Minibinder design against a Bacillota PRC-barrel domain-containing protein

Target sequence: MWVDEQQTLWEERNRDIWQLPIISDDGEYCGNVIAQIVEPQEYLVRYLVVFSKGEQKHYLLPSDTVERIDQVVQCKVEAAYLRELPPFGRQISRQFEEEVYKAIGLTPYWE

Starting binder sequence: GRLNIKIEIEKDKKDGKYTAYIDVRDEDAEDDEWDYILKIRGSYKKAIEGLKDIMKFLEENEEQ

Backbone model:
Amino acid sequence: MWVDEQQTLWEERNRDIWQLPIISDDGEYCGNVIAQIVEPQEYLVRYLVVFSKGEQKHYLLPSDTVERIDQVVQCKVEAAYLRELPPFGRQISRQFEEEVYKAIGLTPYWE
Amino acid sequence: GRLNIKIEIEKDKKDGKYTAYIDVRDEDAEDDEWDYILKIRGSYKKAIEGLKDIMKFLEENEEQ
């Protein structure tokens, strides 16, 4: 279980997580981490950028879906929902973030 | 539009790990778009390889 939000965000900021696999809630491999997205004003990790060979796309995984990081990034989203995440090009808009949160059925962090 | 990319690599003296920061700014961004920092941390090789992967990704997604 995740300890608390502040501790989790701090650990993610300082972890070497490059290329760790994303494991869905139902245990499926869903790509590898290629970078963290840091919000510059708050210095908070908002997303992980993930590349999925199977879907041939990059996507944003909200940091608030991460349950644990050890040898893998374990998230609380089933693979079927992860596959519906919109492809990430390079622009982050509120509209794009809304699509991300809608695809996985979570309440956005800004509400 | 103008897309500004600033790259910084720093070494942490405490554990010898490197962090690459890629600051992506779009000066023509809309009100609901925001700047962000891509971050990769690891050994020198990981940081450099990760940086190359990120730059390739950004290049492949360049708008015309």

All structures and binding effects described here are computed predictions, not measurements.

The first mutant combines E33W and I54V. Binder loop residue E33 rests against target S93, and I54, in the binder's helix, touches target I34 and A35. If these changes are made, the binder is predicted to bind about equally well, and the parent sequence stays. W33 spreads across target Q91, I92 and S93, while the shorter V54 only grazes its partners, so a gain may offset a loss.

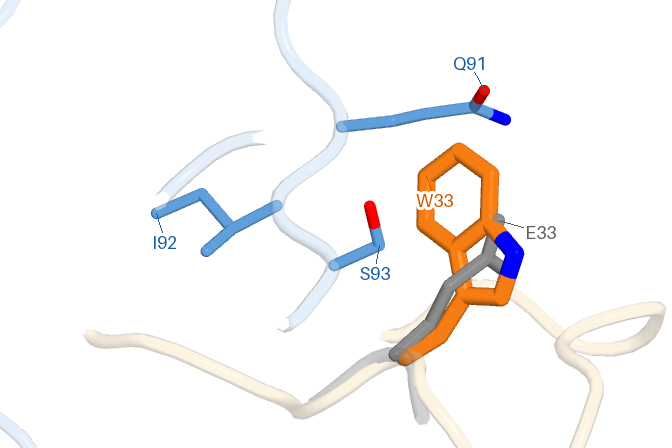
E33W beside target Q91, I92 and S93, with the old side chain gray, the new one orange and target residues blue. Throughout, dashed lines are the polar contacts of just the one model drawn; the discussion ignores those that don't recur across predictions.

The next mutant has K39F, I54P and F57M. K39, on the binder's third strand, hydrogen-bonds to the backbones of target R13 and Q36 and touches target V38. In the helix, I54 meets target I34 and A35, and F57 meets target H58, F88 and G89. Under this variant, the modelled interaction is disfavoured, and the changes are dropped. No reliable complex emerges. Proline may disrupt the helix, though either other change could also be responsible.

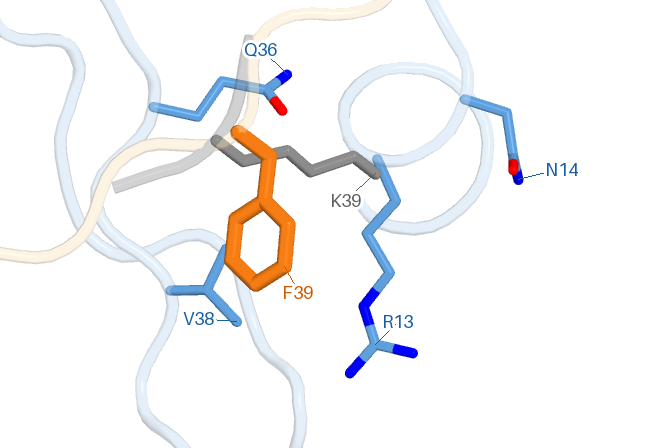
K39F laid onto the parent's pose, with target R13, N14, Q36 and V38.

D26S, I40Y and E49Y come together. Binder D26, on the second strand, hydrogen-bonds to target Q91. Third-strand I40 touches target W18 and A35, and helix residue E49 also touches that tryptophan. This variant is thought to leave the binder less able to bind, and it is set aside. Its placement is uncertain, but two bulky tyrosines could crowd the area around target W18.

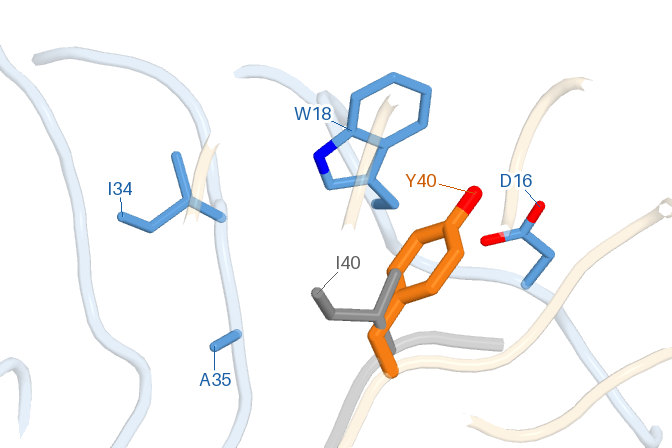
I40Y with target D16, W18, I34 and A35.

Another mutant carries D26K, R41K and K46E. Binder D26 bonds to target Q91, third-strand R41 bonds to the backbone of target N14, and helix residue K46 touches target W18 and forms a salt bridge with target D16. In silico, these changes should leave affinity about the same, so the parent sequence stands. K26 scarcely reaches target Q91, K41 shifts to target D16, and E46 puts a like charge near that aspartate. The original polar contacts may be dispensable, or offset by new hydrogen bonds from binder K39 and L58 to target N14 and R90, respectively.

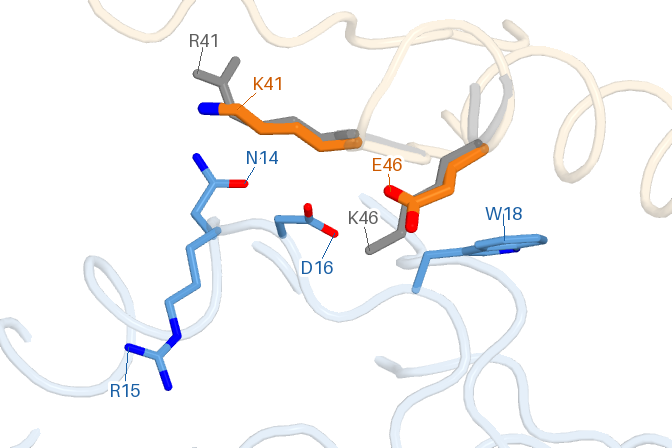
R41K and K46E with target N14, R15, D16 and W18.

D53Y changes a binder helix residue that only brushes target W18 and Q19. If it is made, the binder is expected to bind better, and this mutant becomes the parent sequence. Y53 lies against target W18, I34 and H58 and hydrogen-bonds to the histidine. A large ring with a polar tip probably covers a mostly nonpolar patch that aspartate hardly reaches, outweighing lost contacts with target R13 and A35.

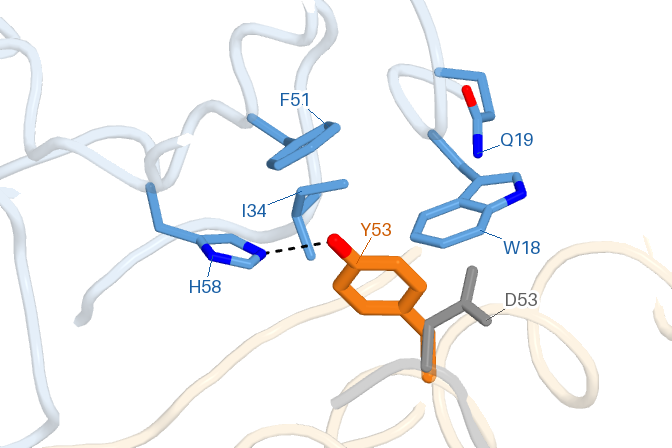
D53Y among target W18, Q19, I34, F51 and H58.

G42S adds a side chain on the binder's third strand, where glycine makes only faint contact with target D16. Under this variant, the predicted interaction is essentially unaffected, and the change is not kept. S42 hydrogen-bonds to target D16, but binder K46 loses its salt bridge to the same residue, perhaps making an even trade.

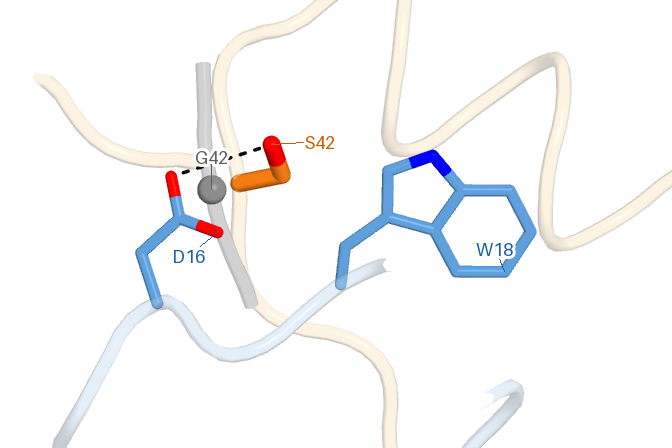
G42S beside target D16 and W18.

E33H and Y53I are paired. Binder E33 touches target S93, while Y53 contacts target W18, I34 and H58. This variant is thought to leave the binder less able to bind, so Y53 and E33 remain. H33 makes little contact, and I53 keeps only target W18. Losing the tyrosine's reach and hydrogen bond is a plausible cause, although the changes are not separated.

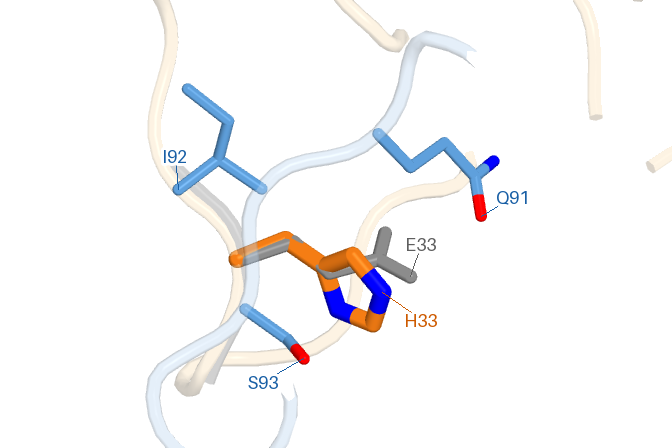
E33H with target Q91, I92 and S93.

Y36R replaces a third-strand binder residue that sits against target I37, R90 and I92 and hydrogen-bonds to the backbone of target R90. In silico, it should lower affinity sharply, and it is discarded. The model finds no dependable binding arrangement. Arginine probably cannot replace the ring against the two isoleucines, and it may be repelled by target R90.

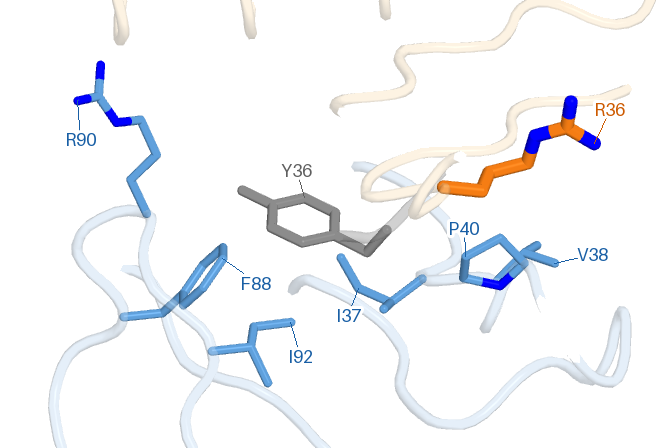
Y36R laid onto the parent's pose, with target I37, V38, P40, F88, R90 and I92.

The next mutant joins G42D and Y53L. Binder G42 grazes target D16, and Y53 spans target W18, I34 and H58. If both changes are made, the binder is predicted to bind far worse, and neither is kept. The complex is too uncertain to read contacts from. D42 could repel target D16, and leucine lacks the ring and hydroxyl of tyrosine, so either may contribute.

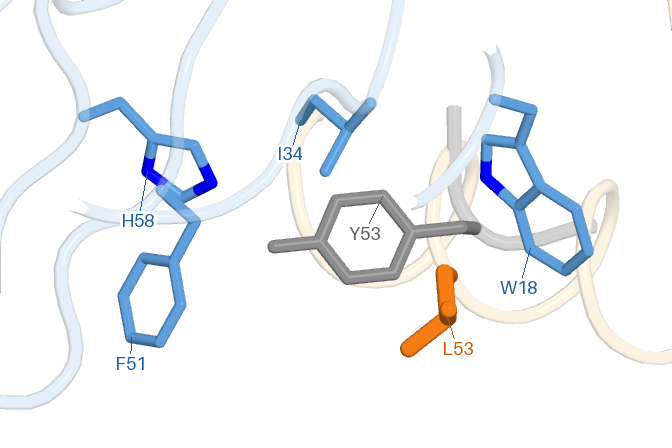
Y53L with target W18, I34, F51 and H58.

D26E, W34R and D35P are made together. Binder D26 bonds to target Q91. In the binder's loop, W34 touches target E39, pairs backbones with target I92 and hydrogen-bonds to target E97, while D35 skims target P40. Under this variant, the modelled interaction is strongly favoured, and all three changes enter the parent sequence. The longer E26 forms a salt bridge with target R90. R34 keeps the backbone pairing and forms salt bridges with target E39 and E97. P35 has no lasting contact but may stiffen the loop. Better charge matching is a likely explanation, though no single change can be credited.

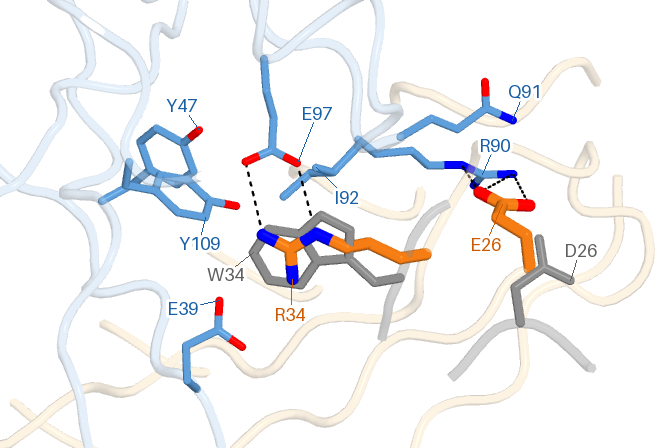
W34R and D26E with target E39, R90, Q91, I92 and E97.

I37K is combined with G50V. Binder I37, on the third strand, pairs backbones with target V38 and leans on both it and target P40. Helix residue G50 hardly meets target W18. This variant is thought to leave the binder much less able to bind, and it is dropped. K37 keeps the backbone pairing but loses side-chain contact with target V38, while V50 now touches target W18. These modest shifts do not explain so large an effect, although valine could be crowding the helix, since binder I54 and N61 also lose contacts.

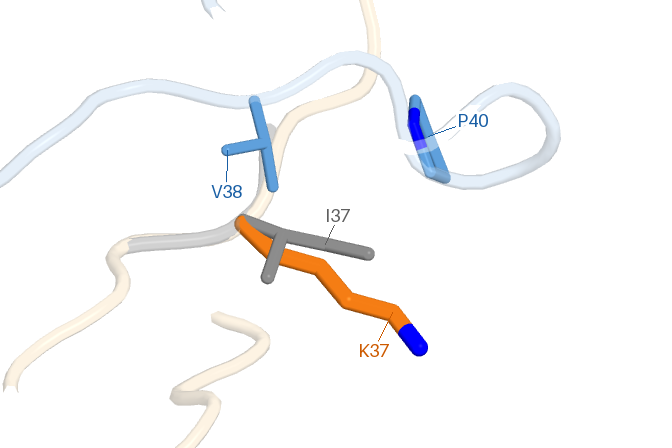
I37K beside target V38 and P40.

L38F enlarges a third-strand binder residue that touches target I37. In silico, it should make little difference to affinity, and leucine stays. F38 reaches target V49 and F88 as well, but binder I54 loses target I34. There appears to be room for a ring without a net benefit.

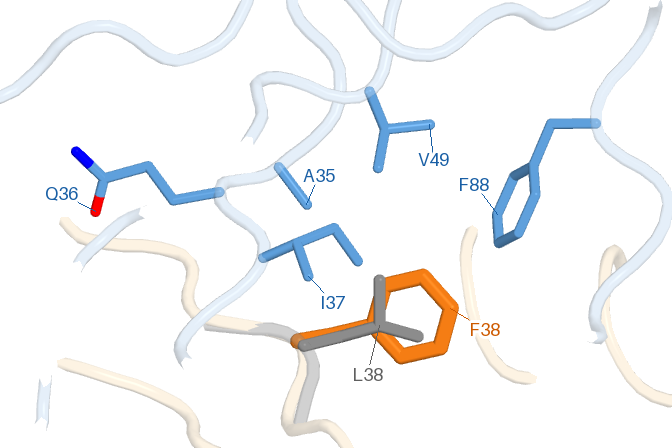
L38F with target A35, Q36, I37, V49 and F88.

E33S shortens the binder loop residue lying against target Q91 and S93. If it is made, the binder is expected to bind about equally well, and the parent sequence is unchanged. S33 only brushes the target, suggesting that the glutamate contributes little.

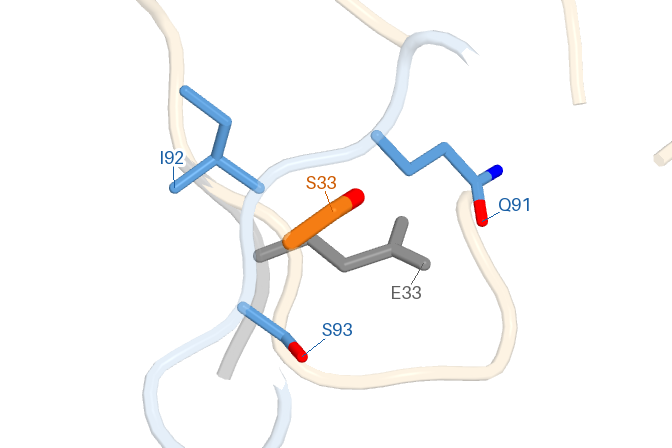
E33S with target Q91, I92 and S93.

Another mutant has E33R, Y36Q and Y53M. Binder E33 touches target Q91 and S93, Y36 contacts target I37, F88, R90 and I92, and Y53 contacts target I34 and H58. Under this variant, the predicted interaction is strongly disfavoured, and none of the changes is kept. No trustworthy complex is obtained. Removing both tyrosines is the likely cause, consistent with the earlier replacements, though R33 may contribute.

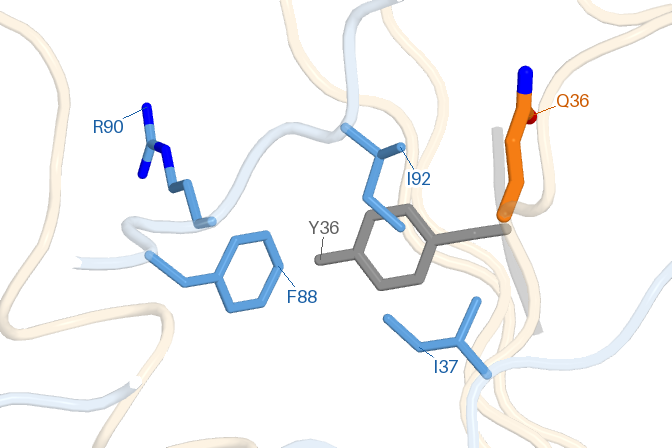
Y36Q with target I37, F88, R90 and I92.

E33V is paired with G42S. Binder E33 lies against target Q91 and S93, and G42 grazes target D16. This variant is thought to leave the binder better able to bind, and it becomes the parent sequence. V33 touches target Q91 and S42 hydrogen-bonds to target D16. Binder E26 also gains a hydrogen bond to target Q91, and binder D32 meets target S93. G42S alone was neutral in an earlier parent, so the gain may depend on valine, on the pairing or on the changes adopted since.

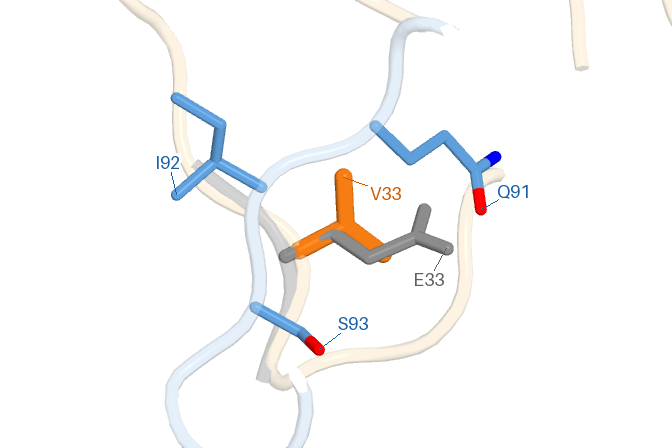
E33V with target Q91, I92 and S93.

R2K, L38F and R41Y come together. Binder R2, on the first strand, has no consistent target contact, L38 touches target I37, and R41 bonds to the backbone of target N14. In silico, these changes should leave affinity much the same, and they are not adopted. K2 makes no steady contact either, F38 adds target A35, V49 and F88, and Y41 lies along target N14, R15 and D16. The extra surface may only compensate for lost hydrogen bonds to the target backbone from binder positions 39 and 41.

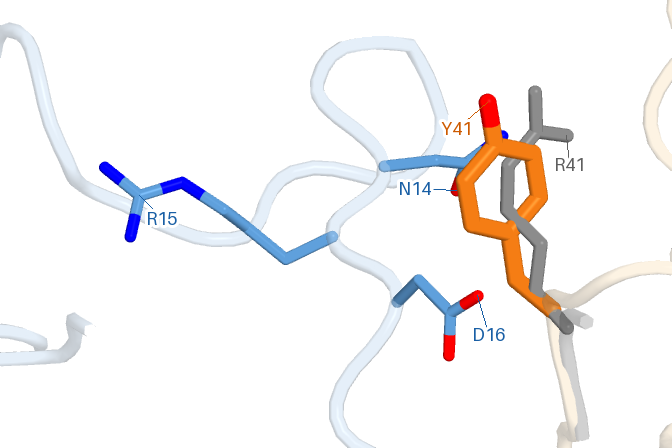
R41Y beside target N14, R15 and D16.

The best design carries D26E, E33V, W34R, D35P, G42S and D53Y. It has a confidently modelled interface and is predicted to bind far better than the starting binder.

Final binder sequence: GRLNIKIEIEKDKKDGKYTAYIDVREEDAEDDVRPYILKIRSSYKKAIEGLKYIMKFLEENEEQ

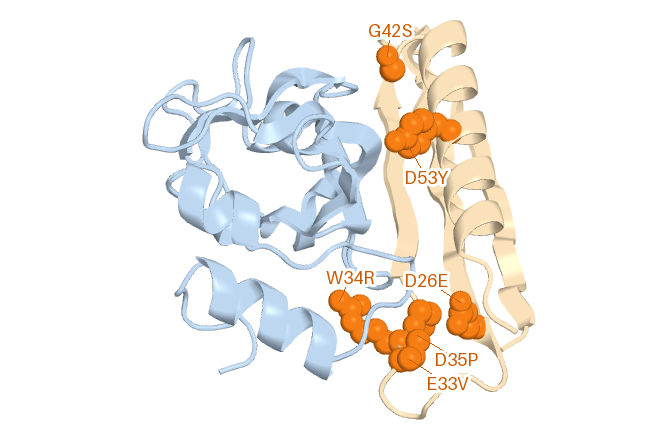
The final complex, with the target pale blue, the binder pale orange and side chains that differ from the start as orange spheres.

The predictions favour a binder whose third strand pairs, through I37 and K39, with the backbone of target V38 and Q36, supported by two tyrosines. Binder Y36 covers target I37, F88 and I92 and bonds to the backbone of target R90. Binder Y53 covers target I34 and bonds to target H58. Every mutant that replaces either tyrosine is predicted to bind worse, although only Y36R does so in isolation.

Around these, the predictions favour complementary charges, with binder E26 facing target R90 and binder R34 facing target E97, adopted together with P35. Valine at binder position 33 is favoured in combination with a small hydrogen-bond donor, serine, at 42. Binder position 38 accepts leucine or phenylalanine, and 41 and 46 appear tolerant, so added contacts alone need not improve predicted binding. Arginine at binder position 36 is best avoided. Proline within the helix, aspartate at 42, lysine at 37 and added bulk at 40, 49 or 50 also warrant caution, though each appears only alongside other changes.